Student: The target is the cell division protein ZapA from a Bacillota bacterium, possibly just one domain of it: MGEDRNKVNVRIFGEEYTLKGRANPEYIKEIAHYVDAIMQEIKERNPKLASTQVAVLAAVNIADLYFTSRWNEKGWAAREKGDDKPEGGEE

The starting nanobody is: EVQLVESGGGLVQAGGSLGLSCSASGLRISIAVVGWYRQAPGKQREFVARIYGFGSTGYADTVKGRFTISRDNAKNTVYLQMNSLKPEDTAVYYCSSRLLIYSEYWGQGTLVTVSS

A model of the two together, with the target as the first chain:
């Protein structure tokens, strides 16, 4: 039984990382690119944030996407009908 | 400053087609959740379609098979292609986007009128 692990070099927010695992290398690169794009957007909107703060906010936003997916599977209609109503039309 | 501008609304006959655009500025749509919503007179606003930053899409049951949401990241624009239009599709169509959990942005809407 040989190892099925891939070694993928990626750059995220100006730093290089080597990621190891069994996932498809192109998929790993797509994930890294997506995280990098979110971090760049957060920094652009909040130029004075330190890199660690940018990373935490990126994680919060990715977690939000995860929970939003779960709403899609179980109750998206309720969220889209009015869960955001106090904020959802004024801006 | 974030701005969403819808365009492409108008009068169309039942069975016809119409394409809507949502152009964004101050916001990178390639990583945002962008959705289309509509509101007919006297009714509550309802979800129509959405596209995620990673490309997957979702549709309301009432429009599945007739409407297609898509995105052009180079133009920072989201599209809604509406086919086989019915009078029931008459509404003001709104583009909405959420990039960060603290921010939700809405356009001013574009009117679609489907006559029989």
């Amino acid at each position: 039984m040989g190892e099925d692990r891939n070694k993928v070099n990626v750059r995220i927010f100006g730093e290089e990382y080597t990621l190891k695992g069994r996932a498809n290398p192109e998929y790993i690169k797509e994930i890294a690119h997506y995280v990098d794009a979110i971090m760049q957007e957060i920094k652009e909107r909040n130029p004075k944030l330190a890199s660690t703060q940018v990373a935490v906010l990126a994680a919060v936003n990715i977690a939000d996407l995860y929970f939003t997916s779960r709403w899609n599977e179980k109750g998206w209609a309720a969220r889209e009908k009015g869960d955001d109503k106090p904020e959802g039309g004024e801006e | 400053e974030v701005q969403l501008v819808e365009s492409g609304g108008g009068l169309v006959q039942a069975g016809g087609s119409l394409g809507l655009s949502c152009s964004a500025s101050g916001l990178r749509i390639s990583i945002a959740v962008v959705g289309w919503y509509r509101q007919a007179p006297g009714k509550q606003r309802e979800f129509v379609a959405r596209i995620y930053g990673f490309g997957s899409t979702g549709y309301a049951d009432t429009v599945k098979g007739r409407f297609t949401i898509s995105r052009d990241n180079a133009k920072n624009t989201v599209y809604l292609q509406m086919n086989s239009l019915k009078p029931e599709d008459t509404a003001v169509y709104y583009c909405s986007s959420r990039l960060l959990i603290y921010s939700e942005y809405w356009g001013q809407g574009t009117l679609v009128t489907v006559s029989s």

What is the site like?

Tutor: It is mostly helical. The target's Tyr34, Ile38, Ile42, Leu57 and Leu65 offer hydrophobic surface, among polar Asn61 and charged Glu41, Glu44, Arg45 and Asp64. Numbering is sequential along each chain, with no antibody scheme. All structures and binding effects here are predictions, not experimental results.

Student: What does p.Ile31Val/p.Ala32Asn/p.Tyr52Asn do to the nanobody?

Tutor: It comes out ahead in the prediction and becomes the working design. The start has no reliable placement, but now Val31 in CDR1 nestles against the target's Tyr34, Ala37, Ile38 and Glu41, and neighboring Asn32 hydrogen-bonds to that glutamate. In CDR2, Asn52 meets target Leu65 and hydrogen-bonds to Ser69. Smaller side chains at 31 and 52 and the new amides may all contribute.

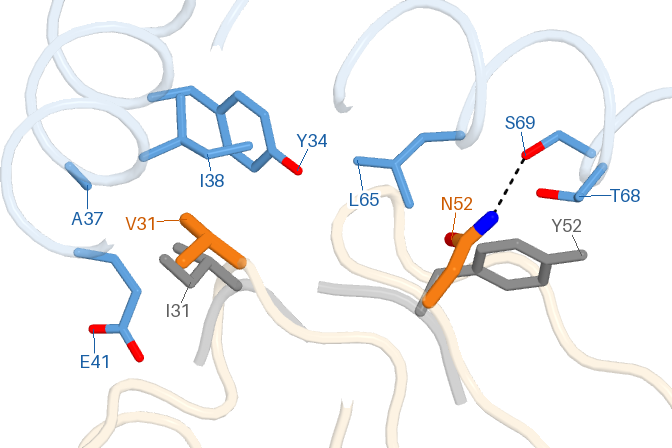
Substitutions p.Ile31Val/p.Tyr52Asn, old side chains gray and new orange, with target residues including Tyr34, Glu41 and Leu65 in blue. These views use one predicted model apiece and draw its polar contacts as dashes; a bond that most other predictions lack is treated as absent in the text.

Student: And p.Ile101Leu/p.Tyr102Phe, in CDR3?

Tutor: Predicted affinity rises, so both stay. Residue 102 keeps target Ile42 and trades Asn46 for Arg45, while 101 goes from resting on Leu57 to grazing it and Val60. The binder's Asn32 and Leu99 also gain Arg45. Losing the hydroxyl may suit the ring to this partly nonpolar surface.

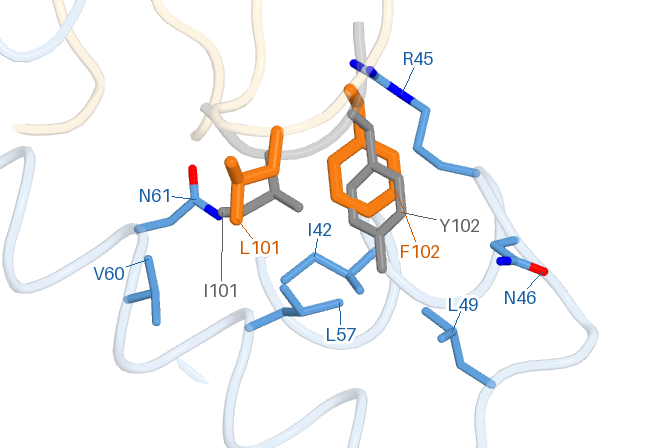
Substitutions p.Ile101Leu/p.Tyr102Phe beside target Ile42, Arg45 and Leu57.

Student: What about p.Asn52Phe/p.Phe54Leu/p.Leu101Val?

Tutor: It ranks far worse and is dropped, with no dependable complex predicted. Phe52 cannot make asparagine's hydrogen bond to target Ser69, and position 54 loses the ring that lies against target Tyr34, Leu65 and Tyr66. Either loss could matter.

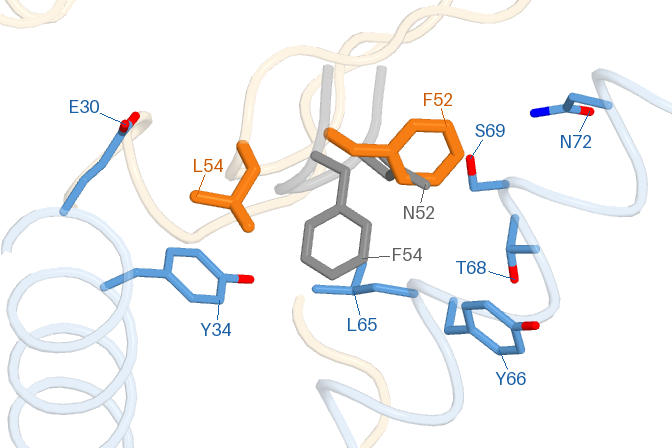
Substitutions p.Asn52Phe/p.Phe54Leu near target Tyr34, Leu65 and Ser69.

Student: How does p.Val31Pro/p.Ser56Leu/p.Gly58Ser fare?

Tutor: It is a far poorer predicted binder, and its placement is uncertain. Proline may distort CDR1 where Val31 fits against the target helix. In CDR2, leucine adds bulk where Ser56 touches target Ser69, while Gly58 has no steady contact to lose.

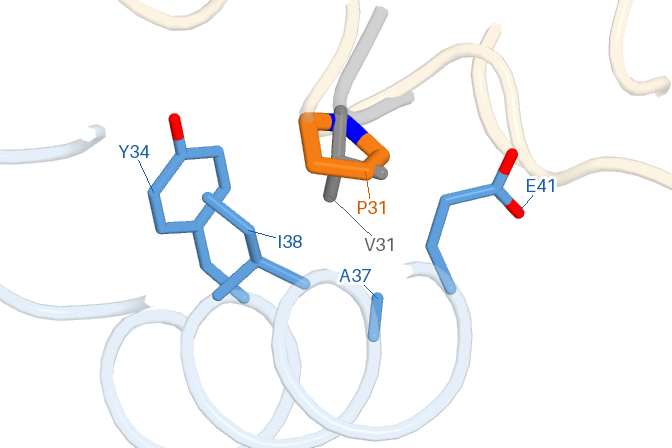
Substitution p.Val31Pro with target Tyr34, Ala37, Ile38 and Glu41.

Student: What comes of p.Ser30Val/p.Gly53Arg/p.Phe54Val?

Tutor: Predicted affinity falls steeply, leaving no trustworthy pose. Ser30 and Gly53 only brush the target in the working design. A long, positive arginine may crowd target Tyr34 and Leu65, while valine probably covers them less well than Phe54 does.

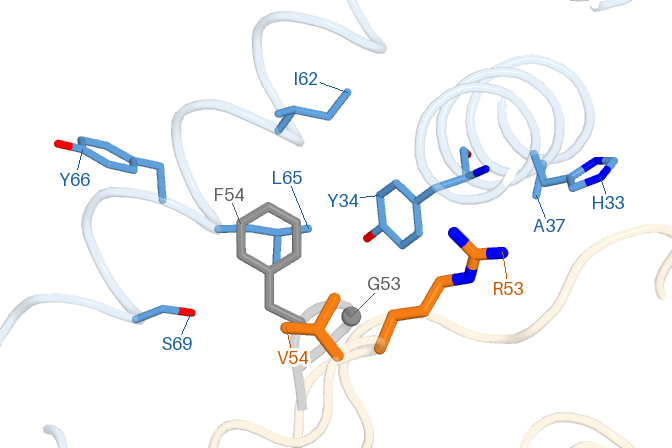
Substitutions p.Gly53Arg/p.Phe54Val, overlaid on the working design's pose, near target Tyr34, Leu65 and Tyr66.

Student: And p.Asn32Phe/p.Leu101Asp?

Tutor: This comes out far behind in the prediction, with no settled binding mode. Phenylalanine cannot supply Asn32's hydrogen bonds to target Glu41 and Arg45. Aspartate would also bring a charge near the target's hydrophobic Leu57 and Val60, so both are plausible culprits.

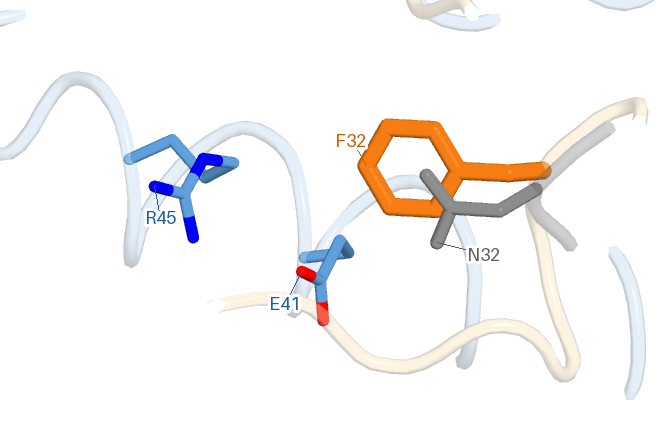
Substitution p.Asn32Phe beside target Glu41 and Arg45.

Student: The next step is p.Arg28Thr/p.Val33Leu/p.Leu100Tyr.

Tutor: It ranks far worse and cannot be placed reliably. Threonine lacks the charge for Arg28's salt bridges to target Glu41 and Glu44. The other substitutions add bulk, at 33 near target Leu65 and at 100 beside target Asn61 and Asp64, which may compound the loss.

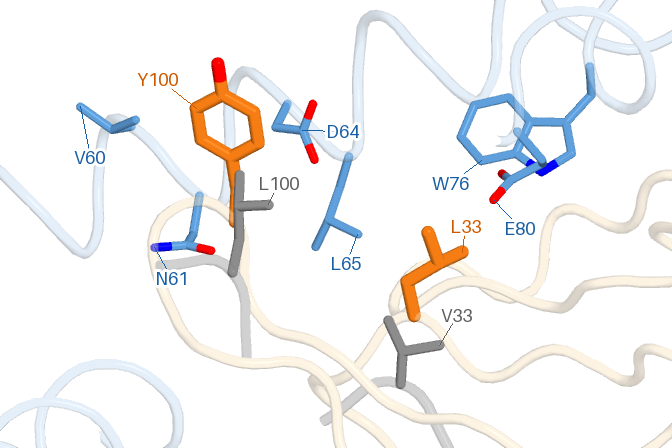
Substitutions p.Val33Leu/p.Leu100Tyr with target Asn61, Asp64 and Leu65.

Student: What happens with p.Tyr59Leu/p.Arg98Glu/p.Phe102Thr?

Tutor: Predicted affinity is about level, and the working design stands. The pose shifts, and residue 98, previously without a steady partner, forms a salt bridge to target Arg79. Thr102 keeps target Ile42 but loses Arg45, and so do the binder's Asn32 and Leu99. New CDR1 backbone hydrogen bonds may help offset that. Position 59 stays unengaged.

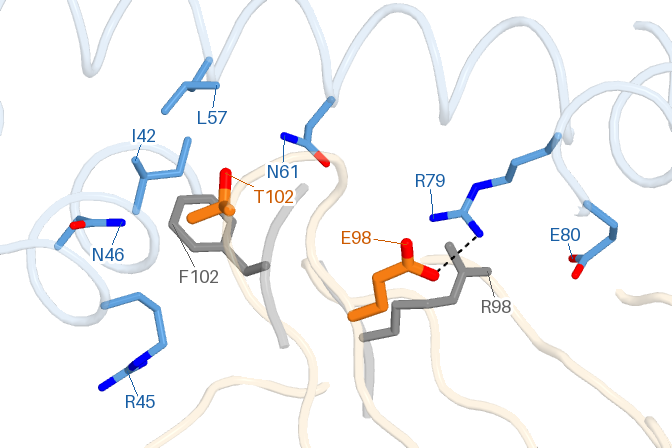
Substitutions p.Arg98Glu/p.Phe102Thr near target Ile42, Arg45 and Arg79.

Student: And p.Leu27Ile/p.Ser30Pro/p.Phe54Tyr?

Tutor: Predicted affinity is far lower, and no clear pose emerges. Leu27 and Ser30 make only light contact, but branching and proline could reshape CDR1. Tyrosine keeps the ring at 54, yet its hydroxyl may fit poorly by target Leu65.

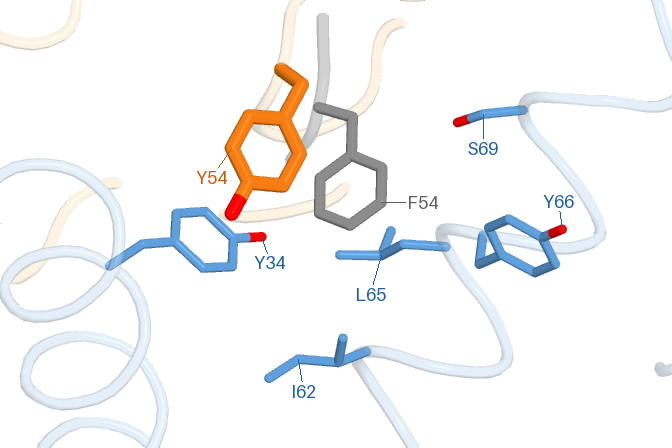
Substitution p.Phe54Tyr, overlaid on the working design's pose, beside target Tyr34, Leu65 and Tyr66.

Student: How about p.Arg50Lys/p.Gly58Asn/p.Arg98Lys?

Tutor: It is a better predicted binder, and all three carry forward. None of the old residues has a steady contact. In a shifted pose, Lys50 in CDR2 forms a salt bridge with target Asp83, which Lys98 in CDR3 grazes, while Asn58 has no steady partner. The charge pairing may outweigh the loss of Asn52's bond to target Ser69 and Phe54's contact with target Tyr66.

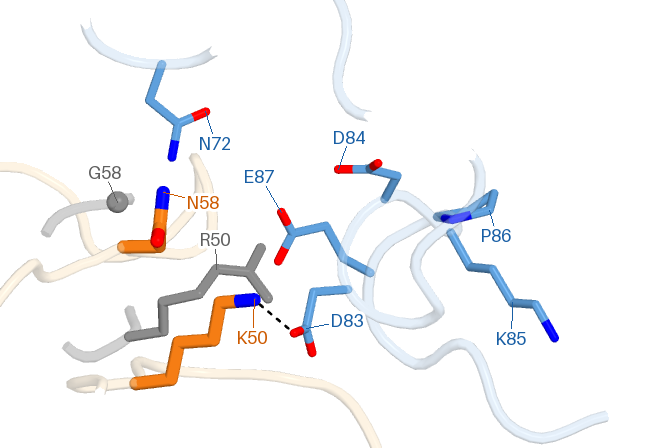
Substitutions p.Arg50Lys/p.Gly58Asn with target Asn72 and Asp83.

Student: What does p.Arg28Leu/p.Phe54Ser/p.Tyr105His do?

Tutor: It ranks worse. The pose moves, and Leu28 retains the backbone hydrogen bond to target Glu41 but forfeits arginine's salt bridges. Ser54 loses target Tyr34 and scarcely reaches Leu65. His105 lies against target Arg45 as tyrosine does, so the other two look likelier causes.

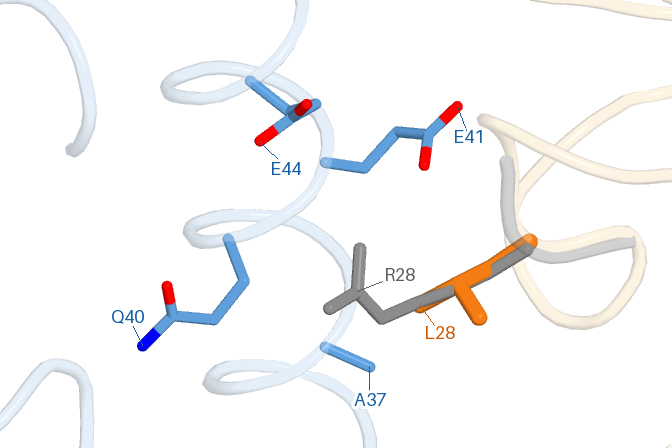
Substitution p.Arg28Leu beside target Ala37, Gln40, Glu41 and Glu44.

Student: And p.Lys50Arg/p.Asn52Asp?

Tutor: It ranks about the same and is not adopted. With a shift in pose, Arg50 touches target Glu80 in place of lysine's Asp83 bridge, and Asp52 meets target Leu65 like the similarly shaped asparagine. That suggests this particular bridge is dispensable.

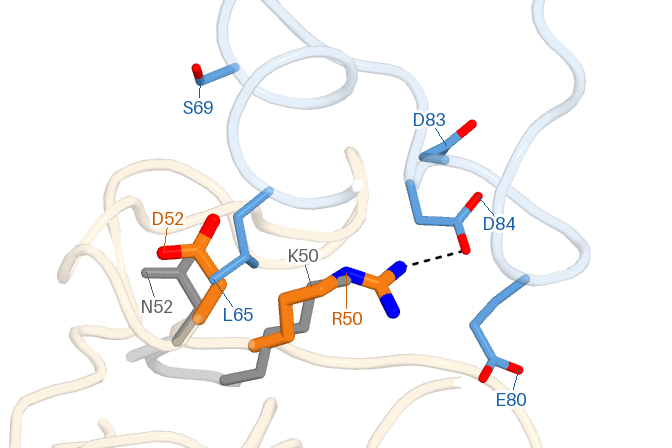
Substitutions p.Lys50Arg/p.Asn52Asp near target Leu65, Glu80 and Asp83.

Student: What about p.Ser30Thr/p.Gly53Asp/p.Leu101Gly?

Tutor: Predicted affinity is higher, making this the working design. Where Gly53 only skims target Tyr34 and Leu65, Asp53 sits against both and hydrogen-bonds to the tyrosine. Positions 30 and 101 remain marginal, and the binder's Arg28 loses some packing. Asp53, a good hydrogen-bond acceptor, offers a plausible explanation, though it is not tested alone.

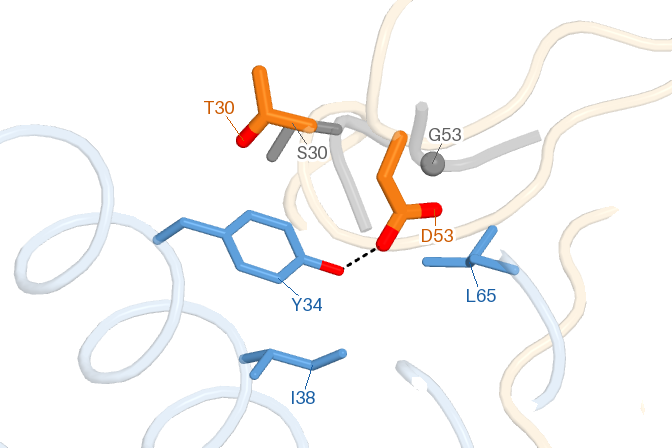
Substitutions p.Ser30Thr/p.Gly53Asp with target Tyr34, Ile38 and Leu65.

Student: How does p.Asn32Ser/p.Phe54Leu compare?

Tutor: It comes out behind in the prediction. Ser32 loses the hydrogen bonds to target Glu41 and Arg45, and Leu54 loses target Tyr34 while only brushing Leu65. Each keeps its predecessor's polar or hydrophobic character but apparently lacks the reach.

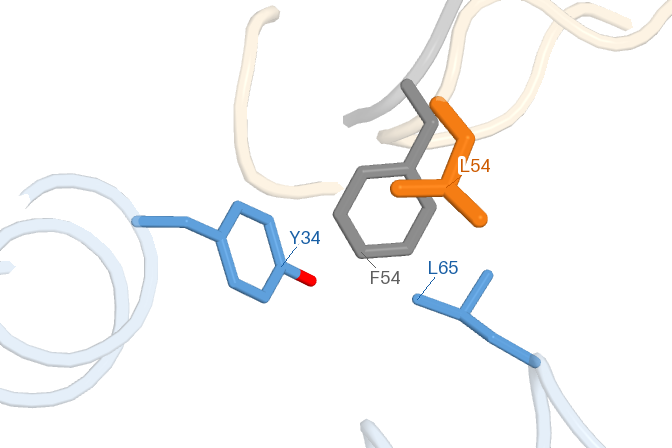
Substitution p.Phe54Leu beside target Tyr34 and Leu65.

Student: And p.Leu27Phe/p.Phe54Ile?

Tutor: Predicted affinity falls sharply. Phe27 meets target Glu41 more fully than leucine does, but Ile54 holds neither Tyr34 nor Leu65 of the target. The binder's Val31 also loses Tyr34, and Asn32 its bond to Glu41, suggesting a disturbance that spreads beyond the substituted positions.

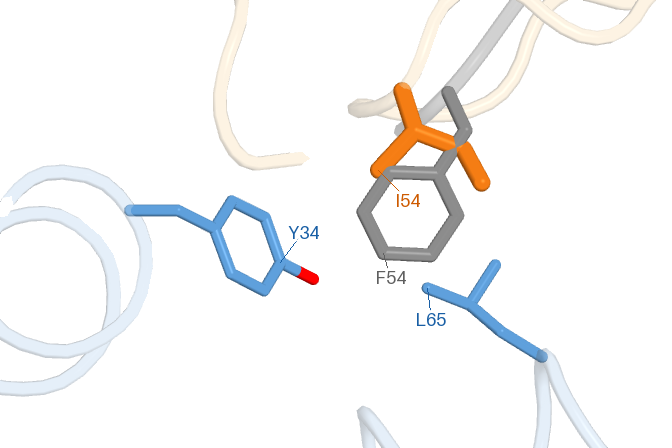
Substitution p.Phe54Ile with target Tyr34 and Leu65.

Student: What follows from p.Thr30Ser/p.Phe54Met/p.Leu100Gly?

Tutor: It is a much poorer predicted binder, without a convincing pose. Serine at 30 is tolerated in earlier working designs, which points toward the other two. Flexible methionine may replace the flat ring poorly. Glycine removes the side chain resting on target Asp64 and may loosen the backbone that bonds to target Asn61.

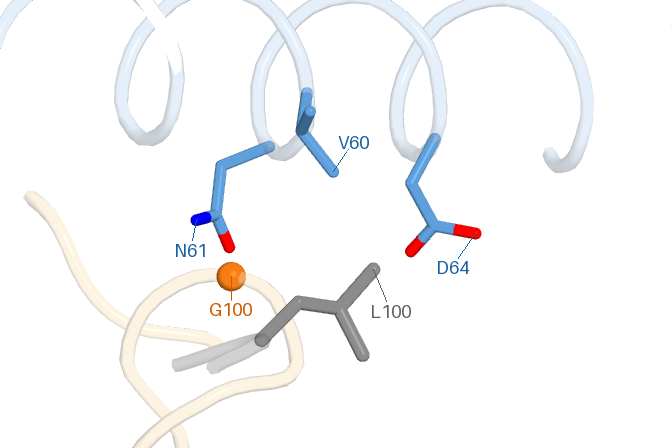
Substitution p.Leu100Gly, overlaid on the working design's pose, near target Val60, Asn61 and Asp64.

Student: Then p.Thr30Trp/p.Asp53Phe/p.Leu100Tyr?

Tutor: That step ranks far worse. Trp30 spreads over target His33, Tyr34 and Ala37, where threonine only grazes Tyr34. However, Phe53 loses the hydrogen bond to that tyrosine, and the binder's Phe54 slips off it too. Tyr100 keeps the backbone bond to target Asn61 but moves from Asp64 to Val60. The large rings may displace more useful contacts.

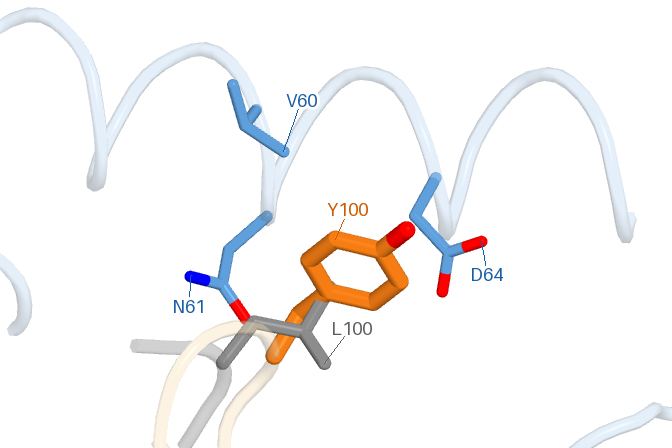
Substitution p.Leu100Tyr beside target Val60, Asn61 and Asp64.

Student: And p.Leu99Tyr/p.Tyr105Arg?

Tutor: It comes out far behind in the prediction, with no reliable placement. Leu99 in CDR3 fits among target Ile38, Ile42, Arg45 and Asn61, where tyrosine may be too large. Arg105 would replace a ring lying on target Arg45 with a potentially repelling positive charge.

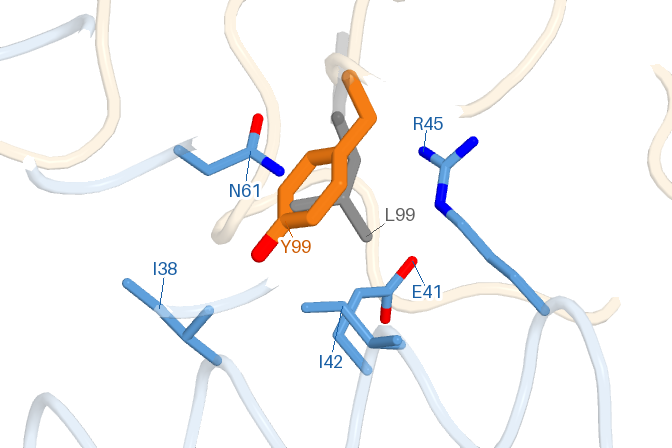
Substitution p.Leu99Tyr among target Ile38, Ile42, Arg45 and Asn61.

Student: Which design is best overall?

Tutor: The working design reached with p.Ser30Thr/p.Gly53Asp/p.Leu101Gly, which also carries Val31, Asn32, Lys50, Asn52, Asn58, Lys98 and Phe102. It ranks far better than the start, and its predicted interface is moderately confident. In that model, Asn58 hydrogen-bonds to target Asn72.

Its sequence is: EVQLVESGGGLVQAGGSLGLSCSASGLRITVNVVGWYRQAPGKQREFVAKINDFGSTNYADTVKGRFTISRDNAKNTVYLQMNSLKPEDTAVYYCSSKLLGFSEYWGQGTLVTVSS

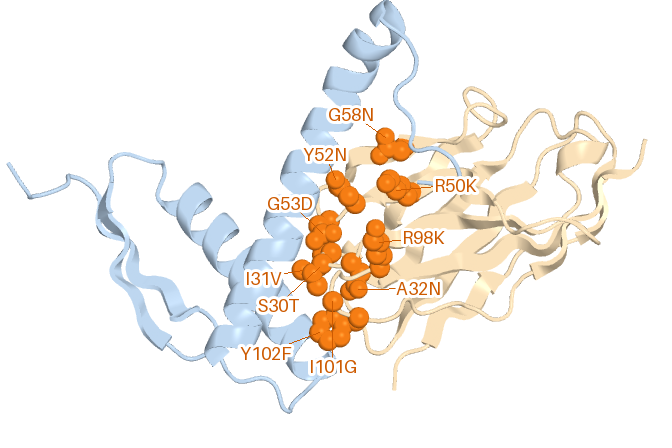
The whole final complex, target pale blue and binder pale orange, with side chains that differ from the start as orange spheres.

Student: So what does this target want from a binder?

Tutor: In CDR1, the predictions favor a positive Arg28 facing target Glu41 and Glu44, a compact hydrophobic Val31 against the helix, and an amide at 32 that reaches target Glu41 and Arg45. In CDR2, they favor covering target Tyr34 and Leu65 with a small polar residue at 52, an acceptor such as Asp53, and Phe54. In CDR3, they favor hydrophobic Leu99 and Phe102 around target Ile42, Leu100 with its backbone bonded to target Asn61, and a ring at 105 on target Arg45.

They argue against replacing Phe54, since every variant that does so ranks worse. Proline in CDR1, loss of the charge at 28 or the amide at 32, and tyrosine at 99 or 100 also look best avoided. Each of these comes with other substitutions, so the individual preferences remain inferences.